Student: Which surface does this binder cover?

Tutor: Mainly one helix of a DNA-binding response regulator from the FCB group, plus neighbouring loops and strands. All structures and binding effects here come from computation, not measurement.

Student: The target reads: MIMLTALGTTEDIVKGLDAGADDYLVKPFSFQELEARIKALLRRNKEVTSNLLTCDNLILDCNTRRAKRGNIDIDLTVKEYRLLEYFMTHQGVALSRITLLKDVWDKNFDTNTNIVDVYVNYLRVKIDRDFDKKLIHTVVGLGYIMNT

The starting binder reads: SNAFREFKREVKEIIKLQKEAIKQMKMSRELRRLIKKLIKKIERILKDEKMDPLIRIIKILEILEKLLKLFRKAHKEEQANQ

Here is the predicted structure of the unmutated complex.
Amino acid sequence: MIMLTALGTTEDIVKGLDAGADDYLVKPFSFQELEARIKALLRRNKEVTSNLLTCDNLILDCNTRRAKRGNIDIDLTVKEYRLLEYFMTHQGVALSRITLLKDVWDKNFDTNTNIVDVYVNYLRVKIDRDFDKKLIHTVVGLGYIMNT
Amino acid sequence: SNAFREFKREVKEIIKLQKEAIKQMKMSRELRRLIKKLIKKIERILKDEKMDPLIRIIKILEILEKLLKLFRKAHKEEQANQ
């Protein structure tokens, strides 16, 4: 059987035979191989990455409830974790104090929303204060937003 | 670090295949340019040793998902022109 190479010379064929069959063949492009490799890589890494939320250099691990920004580990209370997780799953969405109270504190309109502001401040101290790029922003008249 | 080293090796193999695809597949100039831009972005992320390895994995996987869609589009257009 004649082995084919992109170089097409006798010297290239001899070098290929010395290196073994898989090493010396110049493979024709296969879209099916490219597609299969990308899909396999996505599948293999899904479990590692499916519990991670990211915003810029901030990582939140939803399994361990641990966060870090850059190289700095960030300690979160249970409520701080829930608030941060909510922001990170709603990036780019302006979230009202009422929405945050309902979805993070499981409370309705008859509750004072001040606790939302307190905890947003706690998060800002932990994830934004010491970094040039701020991730949590006040949207005047609307509430808060997490952006990159 | 062994997990990221293996991931990096697999991504480099995929990049080799993507570069072969650019050479051999018939595709529009716009699609070729976009694909090249995204491959370069992956290469920059692979070299960025200051970026956390988990963030590098997540960002690279997101770009590969986009690239898969673009290569499927190119493949479909190539089949239609045959």

Substitutions are always in the binder. First comes V11T/I58V/L61T. V11 grazes target L41, I58 rests on T49 and L52, and L61 on L41, L42 and N45. Improvement or liability?

Tutor: A predicted improvement, so this becomes the parent. T61 hydrogen-bonds to target N45, V58 meets T49 and T54, and T11 still grazes L41. Pairing a hydroxyl with an amide may help, though no substitution is isolated.

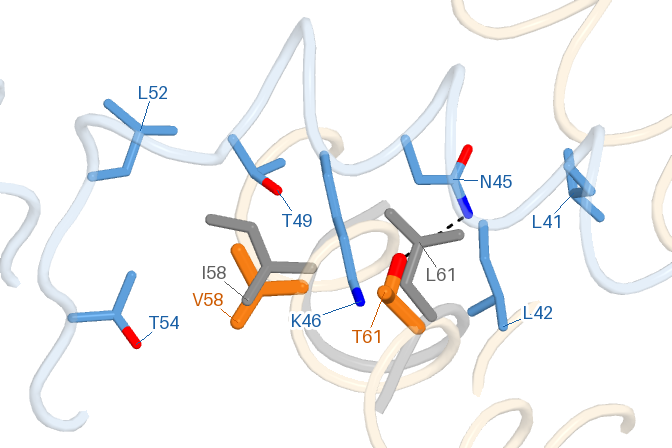
L61T and I58V near target N45, T49 and T54, with old side chains gray, new ones orange and target residues blue. Throughout, dashed lines are the polar contacts of just the one model drawn; the text counts only contacts that most of the models share.

Student: E13 and R72 form salt bridges with target R37 and E35. Is E13D/V58Y/R72L expected to enhance or reduce affinity?

Tutor: Expected to reduce it. Y58 keeps valine's partners, but shorter D13 hardly reaches R37 and L72 lies against F31. Losing both bridges may be the cost.

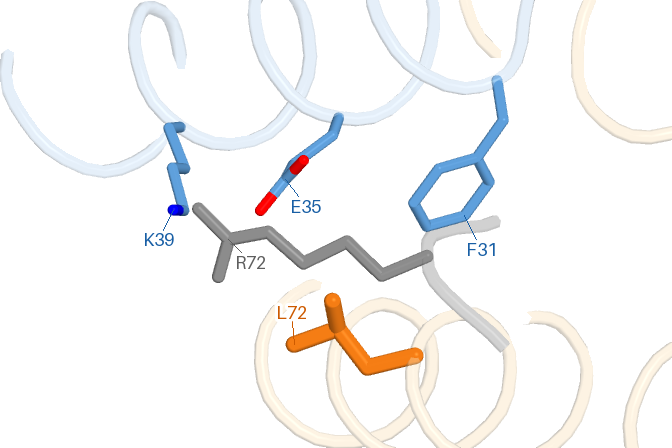
R72L with target F31, E35 and K39.

Student: Q24 hydrogen-bonds to target F29's backbone, D52 pairs with K68, and H75 touches F31. Would Q24R/D52R/H75W outcompete the parent?

Tutor: No, it is predicted to lose. W75 stays on target F31, but the backbone bond disappears. R52 bonds to target N71 while approaching positive K68, probably a repulsion.

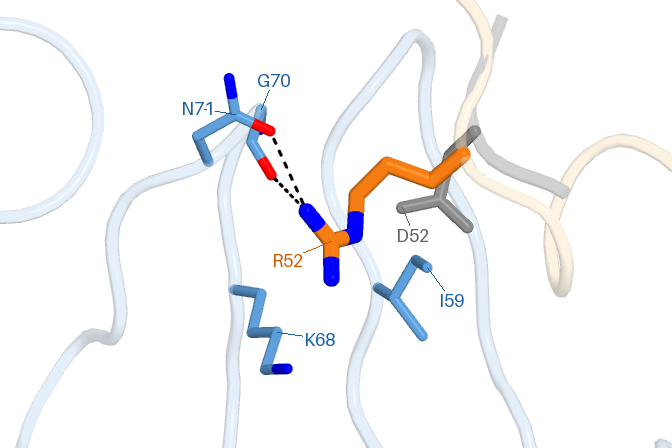
D52R with target I59, K68 and N71.

Student: L17 leans on target R37, and L68 on E35 and I38. With L17F/L68A/H75E, is the grip firmer?

Tutor: Less firm, as modelled. F17 gains target F29, E33 and L34, and E75 keeps F31. However, A68 scarcely reaches I38 and binder E13 loses its bridge, which may outweigh the gains.

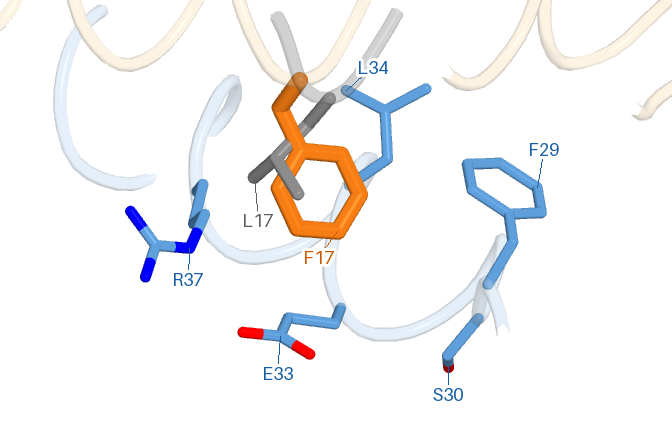
L17F with target F29, E33, L34 and R37.

Student: L54 contacts target L52, and L64 covers L41 and L42. How does L54M/L64V/H75N look?

Tutor: Unremarkable, with predicted binding unchanged, so the parent stays. All three keep their partners and M54 adds target V48, suggesting some tolerance here.

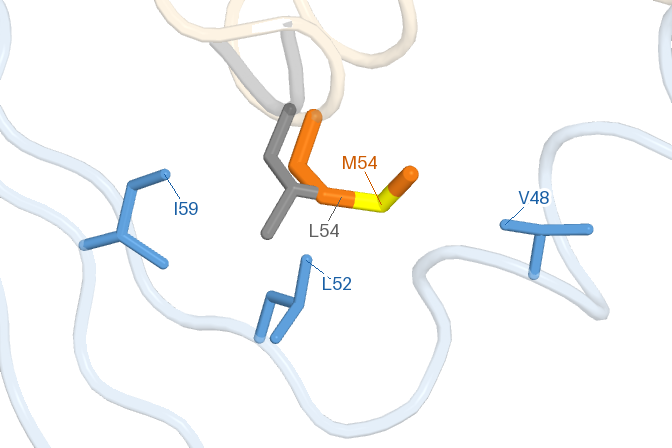
L54M with target V48 and L52.

Student: E65 touches target L42 and, like D52, pairs with a lysine, here K46. Does D52P/E65Y help or hurt?

Tutor: It hurts predicted binding. P52 has no lasting contact, and Y65 retains only target L42. Neither offers a negative charge to the lysines, a likely cause.

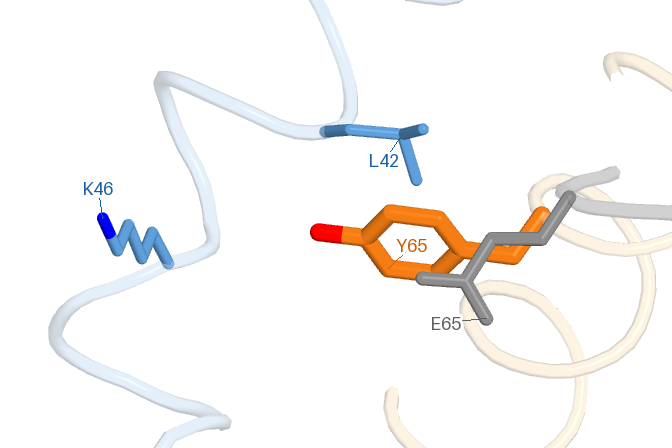
E65Y with target L42 and K46.

Student: V58 sits on target T49 and T54, and F71 on L34. Should V58S/F71K raise or lower affinity?

Tutor: It is expected to lower it greatly. S58 only brushes target T49, K71 brings charge against hydrophobic L34, and binder Q24 and M25 leave F29. Both ends of the interface probably suffer.

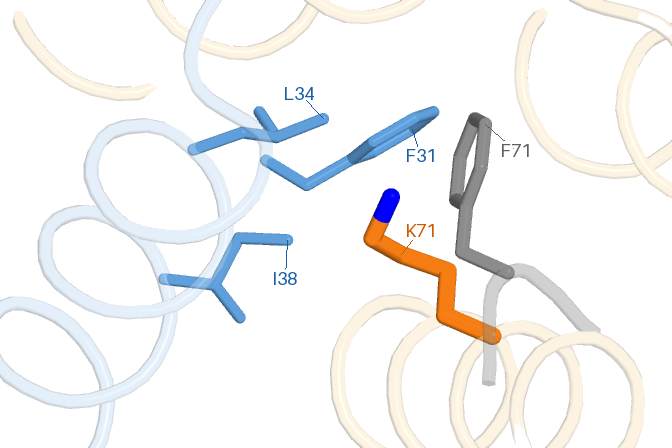
F71K with target F31, L34 and I38.

Student: Would L17M/D52S, changing the contacts with target R37, I59 and K68, beat the parent?

Tutor: It is predicted to lose. M17 adds target E33 and L34, but S52 gives up K68 and most contact with I59. Again, the acid seems to matter.

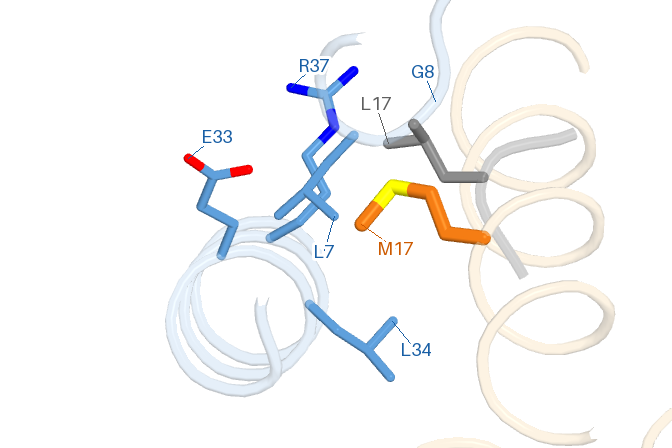
L17M with target E33, L34 and R37.

Student: M25 rests on target F29. Does M25V/V58A/L64V, which also alters the contacts with T49 and L41, hold more firmly?

Tutor: Less firmly, by prediction. V25 keeps target F29 and V64 adds I38, while A58 hardly reaches T49. L64V was tolerated earlier, so I suspect the undersized alanine.

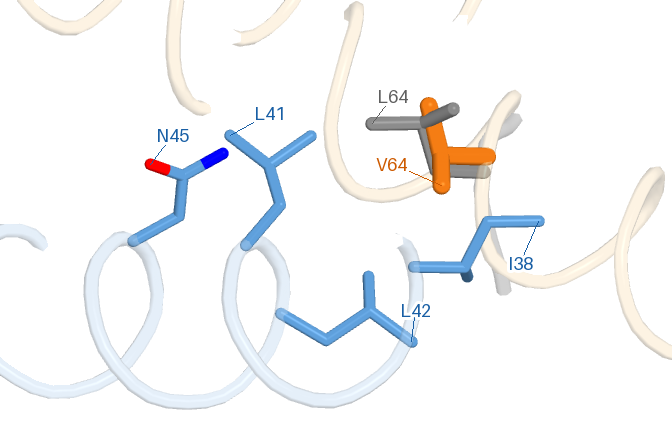
L64V with target I38, L41 and L42.

Student: Q18 skims target L34 and I38, E13 pairs with R37, and F71 touches L34. How does E13T/Q18I/F71W look?

Tutor: Level with the parent in the predictions, so it isn't kept. I18 settles on target L34, and W71 hydrogen-bonds to F31's backbone. Losing the R37 bridge and binder Q24's backbone bond may cancel those gains.

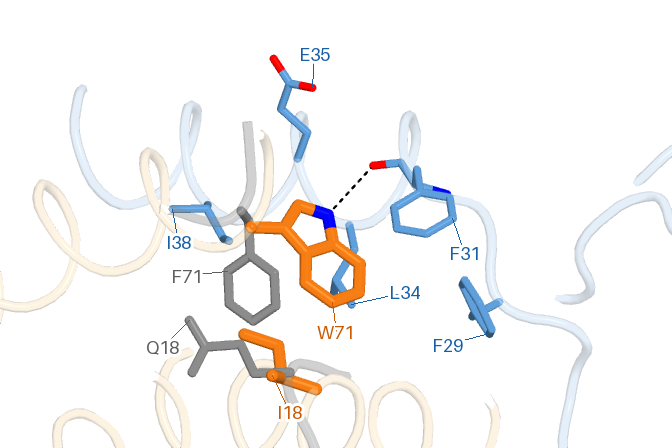
F71W and Q18I with target F31, L34 and E35.

Student: F7 lies against target N45, while E10 touches L41 and pairs with R44. Is F7T/E10D a gain or a liability?

Tutor: A predicted gain, and the new parent. T7 hydrogen-bonds to target N45, D10 keeps both partners, and binder E6 gains a backbone hydrogen bond with R44. Shorter polar side chains may suit this polar stretch.

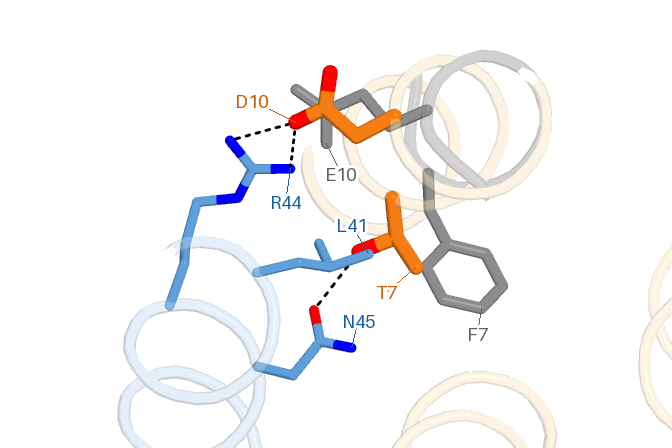
F7T and E10D with target L41, R44 and N45.

Student: A21 touches target F29, I57 meets N45 and T49, and R72 pairs with E35. Is A21L/I57H/R72N expected to strengthen or weaken binding?

Tutor: Expected to weaken it. H57 bonds to target N45, but L21 shifts to S30, F31 and L34, and N72 abandons E35. Binder M25 also leaves F29, so disrupted contacts may outweigh the new bond.

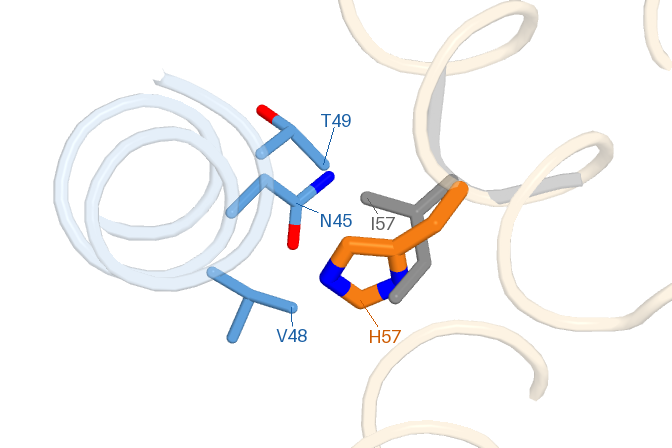
I57H with target N45, V48 and T49.

Student: A3 touches target V48, A21 meets F29, and L64 covers L41 and L42. Would A3P/A21V/L64M outcompete the parent?

Tutor: They look evenly matched in the predictions, so the parent stands. P3 eases off target V48, V21 moves to L34, and M64 trades L42 for I38. Hydrophobic contact seems merely redistributed.

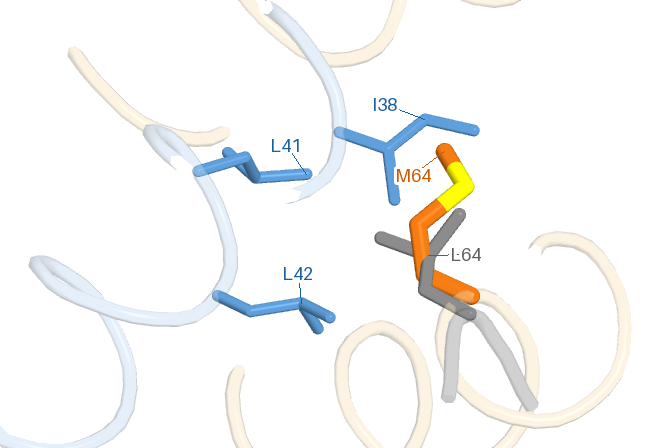
L64M with target I38, L41 and L42.

Student: E20 touches target F29, V58 meets T49, and E65 pairs with K46. Does E20L/V58P/E65L tighten the hold?

Tutor: The modelled hold is far weaker. L20 and P58 keep those partners, but L65 loses the bridge. Proline lacks a backbone NH and may distort this helix, consistent with binder T61 losing its packing against target N45.

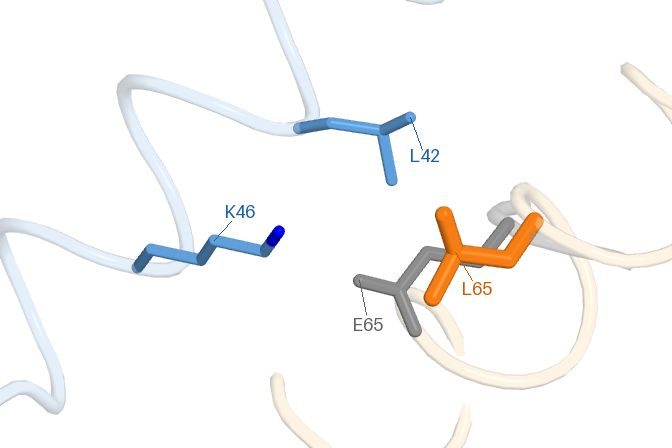
E65L with target L42 and K46.

Student: How about E65D/F71W, at the contacts with target L42, K46 and L34?

Tutor: Predicted binding is about the same, so the parent remains. D65 preserves the bridge to target K46, and W71 stays on L34. Keeping the acid and the aromatic ring apparently suffices.

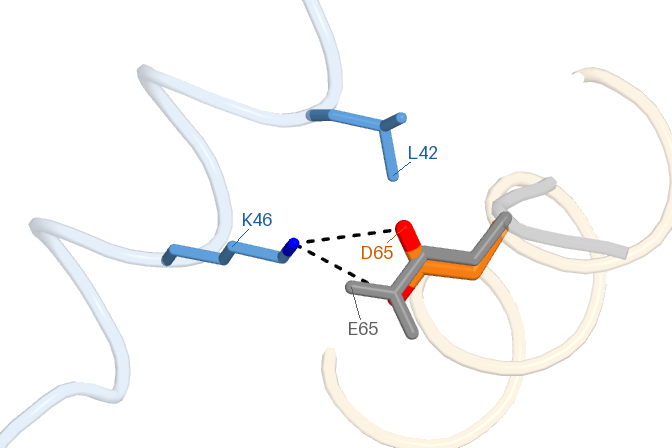
E65D with target L42 and K46.

Student: L54 rests on target L52, and I55 on N57 and I59. Does L54A/I55L improve binding or impair it?

Tutor: It improves predicted binding and is kept. A54 barely meets the target, while L55 adds target T54 and binder I57 reaches V48. A smaller side chain may let its neighbours settle closer, though the contacts don't establish that.

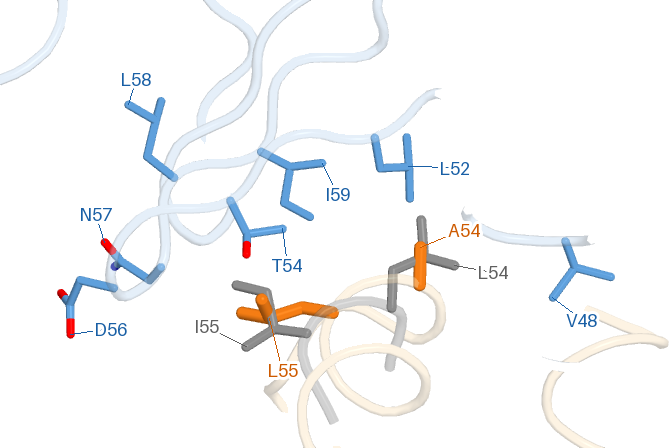
L54A and I55L with target L52, T54, N57 and I59.

Student: Which design is best overall?

Tutor: That one, F7T/E10D/V11T/L54A/I55L/I58V/L61T, predicted to bind far better than the start: SNAFRETKRDTKEIIKLQKEAIKQMKMSRELRRLIKKLIKKIERILKDEKMDPALRIVKITEILEKLLKLFRKAHKEEQANQ

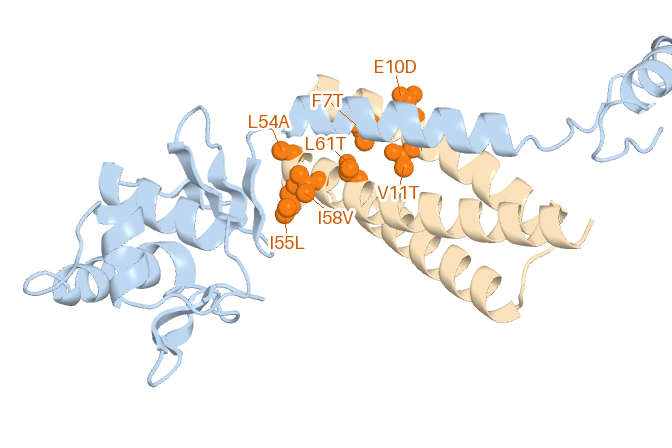
The final complex, with the target pale blue, the binder pale orange and substituted side chains as orange spheres.

Student: So what does this target want?

Tutor: The predictions favor a hydrophobic core with polar partners around it. Binder I14, L17, L64, L68 and an aromatic residue at 71 cover target L34, I38, L41 and L42. Small A21, with Q24 and M25, meets target F29, while L55 and V58 sit on the strand region.

They also favor threonines at binder 7 and 61 for target N45, acids at 10, 52 and 65 for R44, K68 and K46, and arginine at 72 for E35. Avoid removing those charges, placing lysine at 71, or giving 58 a tiny residue, tyrosine or proline. Since substitutions always come in groups, each preference remains an inference.